A binder at this site on bacterial L-rhamnose 1-epimerase has to satisfy two kinds of chemistry at once: a patch of aromatic and aliphatic side chains, and acidic and basic groups on the neighbouring helices and loops. Variants of a nanobody against this site were each compared with the best design so far. All structures and effects on binding were computed, and none was measured.

Target sequence: MKRFGSVVRLRPEKEAEYRQLHAEVWPQVLDRITRSNIRNFTIFLRDGLLFSYLEYVGSDYDADMEAIAQDPHTREWWALTDLCQERMATSPDSQWAPMEQVFHHD

Starting nanobody: QLQLVESGGGLVQPGGSLRLSCEASGFTFSSNVMGWYRQAPGKQRELVAFILSGGIAYYADSVKGRFTISRDNAKNTVYLQMNSLRPEDTAIYYCAKIELGWPAPGPGSRDYWGKGTPVTVSS

Predicted starting complex, target first:
Amino acid sequence: MKRFGSVVRLRPEKEAEYRQLHAEVWPQVLDRITRSNIRNFTIFLRDGLLFSYLEYVGSDYDADMEAIAQDPHTREWWALTDLCQERMATSPDSQWAPMEQVFHHD
Amino acid sequence: QLQLVESGGGLVQPGGSLRLSCEASGFTFSSNVMGWYRQAPGKQRELVAFILSGGIAYYADSVKGRFTISRDNAKNTVYLQMNSLRPEDTAIYYCAKIELGWPAPGPGSRDYWGKGTPVTVSS
């Protein structure tokens, strides 16, 4: 099992749109997430920052992430959500900035 | 091996037009999402527009109705038509092969960028 935390800034003028999108996430996007062995995908919002947490429970991480990256519905979904976000200044080459895990207890 | 080469930038007066081009190589162009980002001095890079492999295009609010992204898969080229230009559109414009907006690392998880083409809108 792998655990990932990431952060990105939410544009204040897009908060309502972002919340509405995530109230009715497209079934095909949810299906792709599940089929790529992602579990407990959660996004938190505080002080204009979006924090994501997810778990990977598969056996071929690269193949599962490639399937996400190539899925047409997921690509269109990212179009809408990326427009609501602002990249962290410290991680300009990625949409979500990866976070270091500093503690875990089962 | 992977290359993105932008062209078409320059100096233009407010209200003017420019057409940017980006020639791509080193990957299967027709199956990838392509886009344009821009970076003004002292600001972060921001998304301008992107176009799916099937041709559906998406735009930042600041450019909707003024900019049009398009692609020519036979020429491995993506374009940005910029009309009604404003001083706030002044930036270096980067062509990008857009990868993963997903919040976990993956194969090719970073966007690939060209060197950029400068656009200056001023009187």

Numbering is sequential along each chain and follows no antibody scheme. In the starting model, the binder's CDR3 lay across the hydrophobic patch, while CDR1 and CDR2 met the target helix bearing Arg75, Glu76 and Ala79.

L100F, in CDR3, ranked lower than the starting design. The binder's Leu100 had packed against target Trp78, and the phenylalanine variant could not be placed with confidence. A rigid ring may have suited that space less well than a branched aliphatic chain.

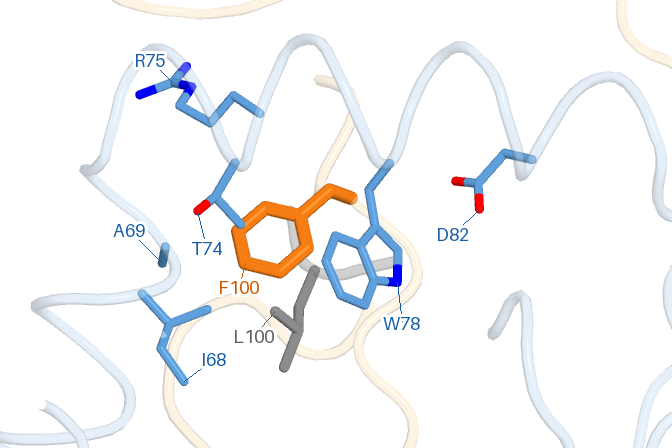
L100F, with the old side chain in gray, the new one in orange and target residues, including Arg75 and Trp78, in blue. These views use one predicted model apiece and draw its polar contacts as dashes; the discussion ignores those that don't recur across predictions.

The CDR2 mutation Y58I also ranked lower. The binder's Tyr58 had rested on target Glu76, Ala79 and Leu80. No reliable model emerged with isoleucine, which probably could not span as much of the helix.

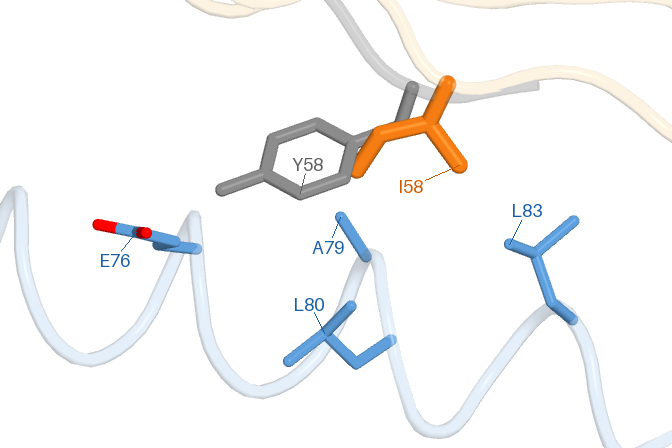
Y58I beside target Glu76, Ala79, Leu80 and Leu83.

S31W, in CDR1, lowered the ranking. The binder's Ser31 had formed a backbone hydrogen bond with target Arg75. The variant's placement was uncertain, so it is only an inference that the bulky indole disturbed the loop holding that bond.

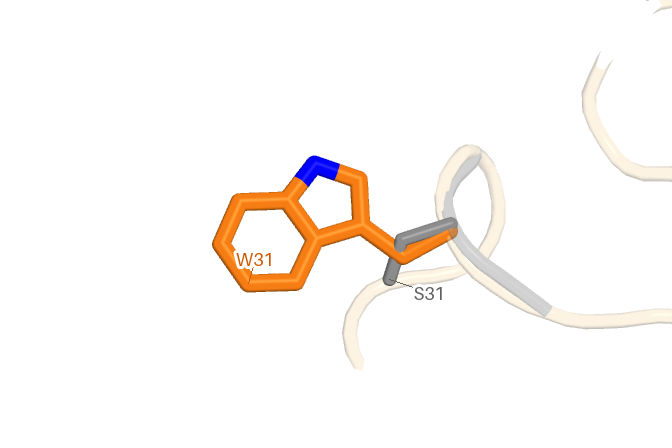
S31W laid onto the earlier design's pose, with no target residue near enough to draw.

With D111E in CDR3, the ranking was about the same, and the binder kept Asp111. Both acids formed a salt bridge with target Arg87, suggesting that this pairing tolerated an extra methylene. New packing elsewhere, including binder Phe50 on target Leu83, brought no clear advantage.

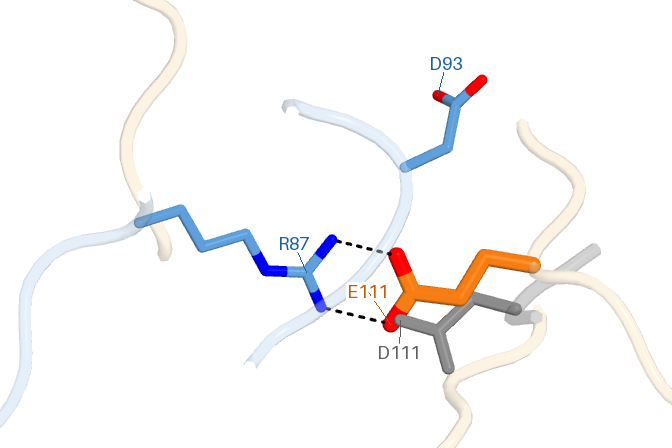
D111E with target Arg87 and Asp93.

The L100W variant ranked below the starting design and gave no trustworthy arrangement of the complex. Like phenylalanine, tryptophan may have been too bulky for the place that leucine occupied against target Trp78.

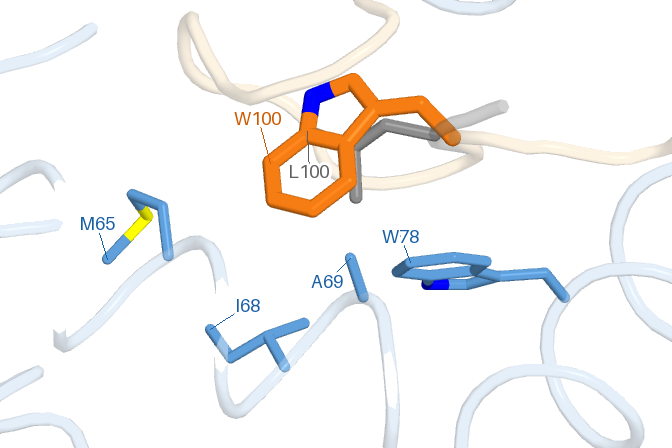
L100W among target Met65, Ile68, Ala69 and Trp78.

Y58A ranked lower too. Its contacts could not be assigned reliably, but a methyl group would be expected to cover little of the surface that tyrosine had covered on target Glu76, Ala79 and Leu80.

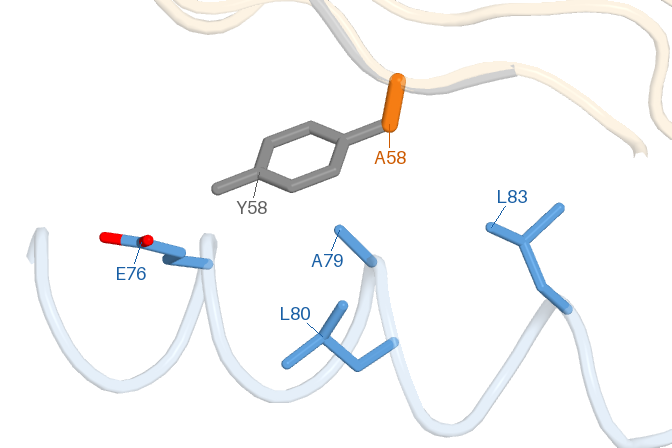
Y58A laid onto the earlier design's pose, near target Glu76, Ala79, Leu80 and Leu83.

Reversing a CDR3 charge with R110E left the ranking essentially unchanged, and the mutation was not kept. The binder's Arg110 had only grazed target Asp93, and glutamate lay just as loosely by target Asp93 and Ser94. Such slight contact may explain why the sign of the charge mattered so little.

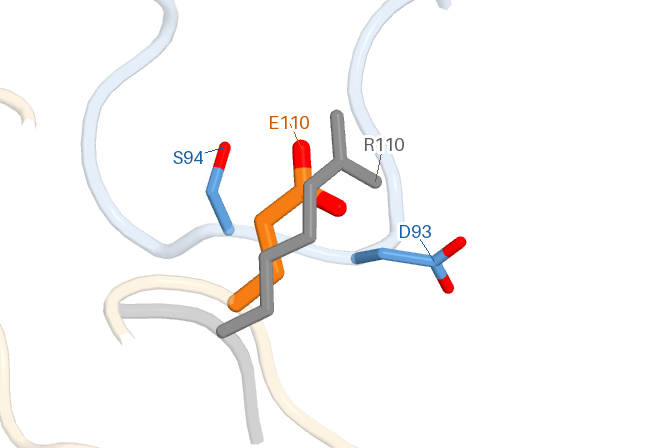
R110E near target Asp93 and Ser94.

E99T ranked higher and became the best design so far. Neither glutamate nor threonine at this CDR3 position held a steady contact with the target, although the adjacent binder Leu100 gained packing on target Arg75. That contact had also appeared with D111E and R110E without benefit, so it did not explain the result. An effect on loop shape or net charge was possible.

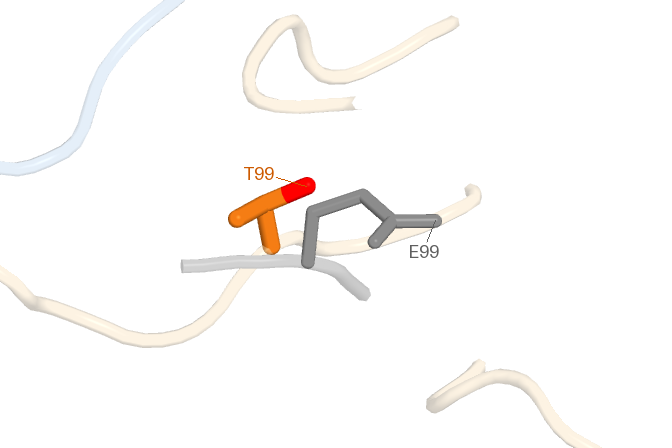
E99T, with no target residue close enough to be shown.

Added to the E99T design, Y58L ranked lower. Here the binder's Tyr58 had packed on target Ala79, Leu80 and Leu83, whereas leucine reached only Ala79. Together with the isoleucine and alanine variants, this suggested that hydrophobicity alone was insufficient and that the ring's reach along the helix mattered.

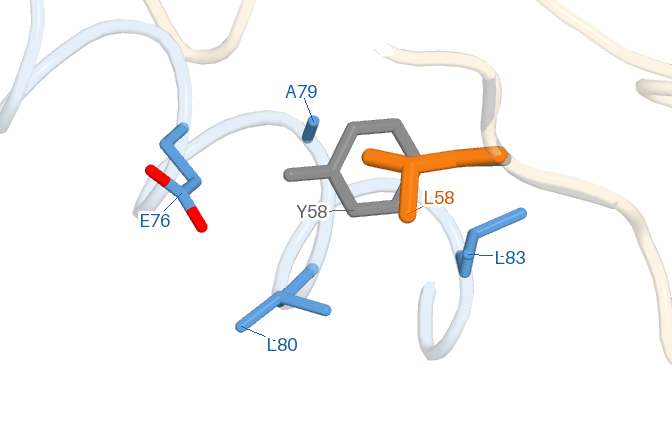
Y58L alongside target Glu76, Ala79, Leu80 and Leu83.

D111K ranked far lower than the best design so far. It removed the binder carboxylate that had paired with target Arg87, and the complex could no longer be modelled confidently. Since glutamate had been tolerated, the likely cause was a positive charge facing the arginine where a negative one had been.

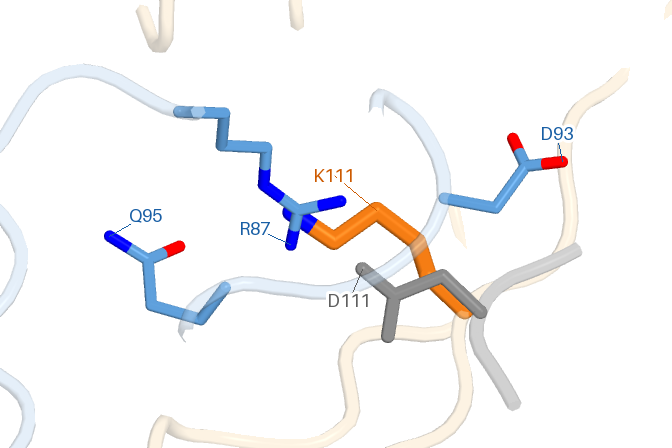
D111K with target Arg87, Asp93 and Gln95.

The CDR3 variant I98F also ranked far lower. The binder's Ile98 had made no persistent target contact, and the variant's position on the target was unresolved, so contacts offered no explanation. The ring may have crowded the base of the loop.

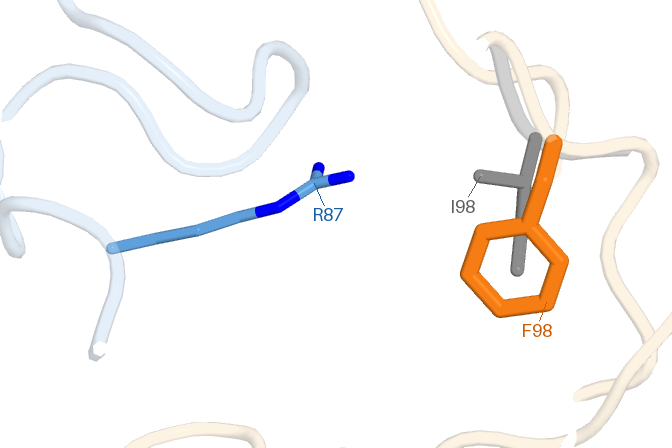
I98F near target Arg87.

P107Y ranked about level with the E99T design and was set aside. In CDR3, the binder's Pro107 had packed on target Asp62, Met65 and Glu66, while tyrosine lay on Met65 and Ala69. One patch of helical surface was apparently traded for another of similar value.

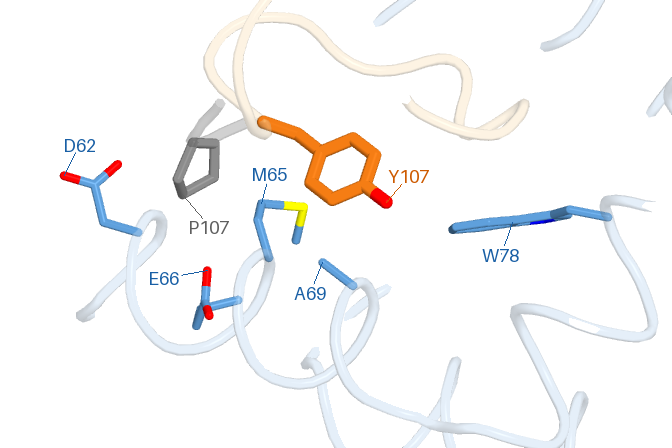
P107Y with target Asp62, Met65, Glu66, Ala69 and Trp78.

P103W made no appreciable difference to the ranking, so proline stayed. Tryptophan kept the backbone hydrogen bond to target Ser6 and the packing on target Phe41 and Trp96, and reached target Ile33 and Trp78 in place of Ser52. However, binder Gly101 lost its hydrogen bond to target Trp96, and binder Trp102 lost target Ile33 and Ile38 while gaining Ala69. The gains and losses within CDR3 may have cancelled.

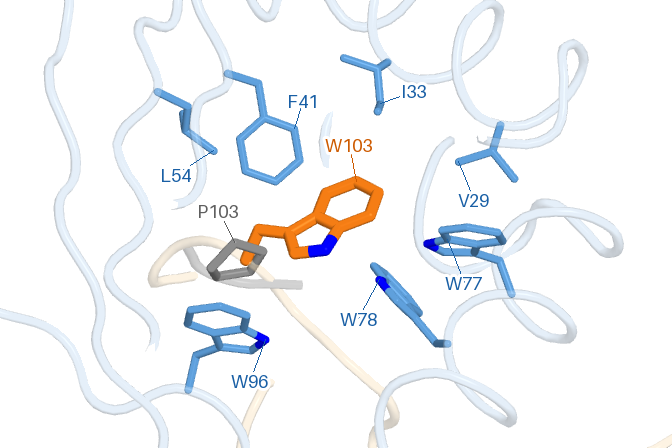
P103W among target residues including Ile33, Phe41, Trp78 and Trp96.

W102Q ranked higher, making E99T+W102Q the best design so far. The binder's Trp102 had packed against target Ile33, Ile38, Phe41, Leu54, Met65, Ile68 and Trp78. Glutamine kept only Trp78, and binder Pro103 lost its contact with target Ser52. The contacts therefore did not account for the improvement. Fitting the indole into this hydrophobic pocket may have carried a cost in crowding or loop strain.

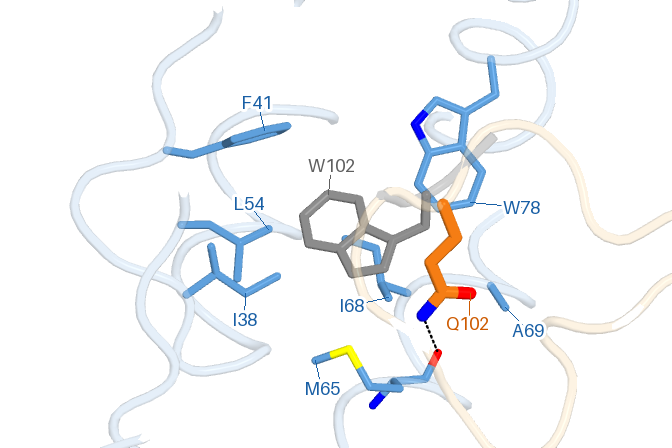
W102Q with target residues including Phe41, Leu54, Met65, Ile68 and Trp78.

On that background, L100N ranked far lower. The binder's Leu100 had packed on target Arg75, Trp78 and Ala79, but asparagine lay against target Gln95 instead. Binder Trp113 lost its hydrogen bond to target Asp93, and binder Lys64 came close to the like-charged target Lys14. A new backbone hydrogen bond from binder Gly101 to target Trp78 evidently did not compensate. With both aromatic replacements also disfavored, position 100 seemed to need a nonpolar side chain of moderate size.

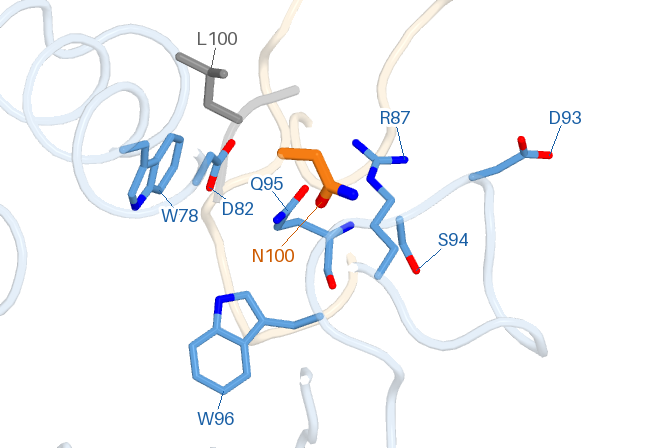
L100N with target residues including Trp78, Asp82, Gln95 and Trp96.

I98K moved the design higher in the ranking and was carried forward with E99T+W102Q. Where isoleucine had lacked a steady partner, the binder's Lys98 formed a salt bridge with target Asp82. That pairing appeared to outweigh the nearby positive charge of target Arg87. Packing shifted as well: target Leu83 exchanged binder Leu47 for Phe50, and binder Val33 left target Arg75. Unlike phenylalanine, lysine offered a slender, flexible chain with a charge complementary to the target's acid.

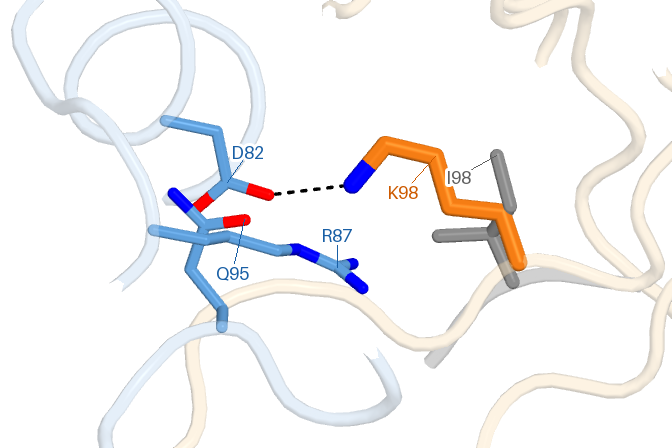
I98K beside target Asp82, Arg87 and Gln95.

Against this triple mutant, L52I in CDR2 ranked lower. The binder's Leu52 had packed on target Glu76, which isoleucine scarcely reached, and the neighbouring binder Ser53 lost its hydrogen bond to target Arg75. The two side chains are isomers, so moving the branch closer to the backbone probably spoiled the fit.

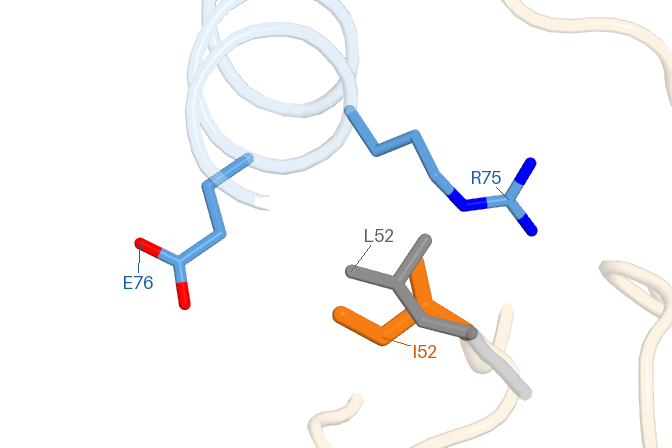
L52I next to target Arg75 and Glu76.

S31G ranked much the same as the best design so far and was not adopted. The backbone hydrogen bond to target Arg75 survived with glycine. The serine side chain thus seemed dispensable, although the earlier tryptophan variant suggested a limit on size.

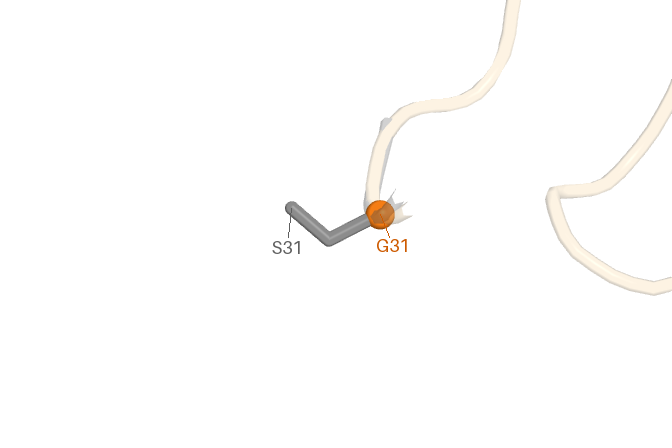
S31G, with no target residue within drawing distance.

Restoring tryptophan with Q102W lowered the ranking, and the binder kept Gln102. The indole again added target Ile33, Ile38, Phe41, Leu54, Met65 and Ile68 to glutamine's contact with Trp78, and binder Pro103 regained target Ser52. Glutamine was thus preferred with either isoleucine or lysine at position 98. More extensive packing did not mean stronger predicted binding, for reasons the contacts left open.

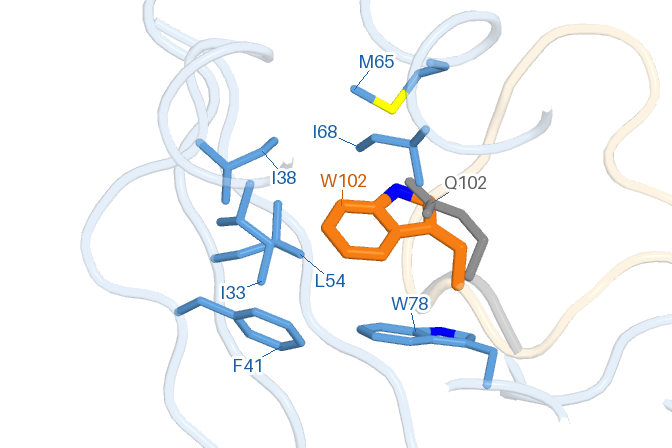
Q102W among target Ile33, Ile38, Phe41, Leu54, Met65, Ile68 and Trp78.

The best design overall was I98K+E99T+W102Q, which ranked far higher than the starting nanobody and had a confidently predicted interface.

Final sequence: QLQLVESGGGLVQPGGSLRLSCEASGFTFSSNVMGWYRQAPGKQRELVAFILSGGIAYYADSVKGRFTISRDNAKNTVYLQMNSLRPEDTAIYYCAKKTLGQPAPGPGSRDYWGKGTPVTVSS

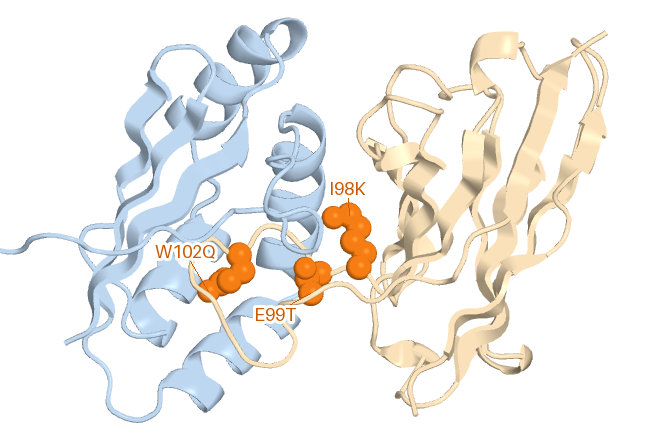
The whole final complex, with the target in pale blue, the binder in pale orange and the side chains of I98K+E99T+W102Q as orange spheres.

Taken together, the predictions favored a binder that matched the target's charges at the base of CDR3: lysine at 98 for target Asp82, and an acid at 111 for target Arg87. Along the target helix they favored particular shapes, namely binder Leu100 on target Arg75 and Trp78, binder Tyr58 on target Ala79 and Leu83, and binder Leu52 on target Glu76. Within CDR3, threonine was preferred to glutamate at 99 and glutamine to tryptophan at 102. Binder Pro103, Ala104 and Pro105 covered target Phe4, Phe41, Leu54 and Trp96, with backbone hydrogen bonds to target Ser6 and Tyr61.

Binder positions 103, 107 and 110 tolerated the replacements tried without gaining from them, and position 31 accepted glycine. The changes to avoid, by these predictions, were above all a positive charge at 111, phenylalanine at 98 and asparagine at 100, followed by aromatic rings at 100, aliphatic side chains at 58, isoleucine at 52 and a bulky residue at 31.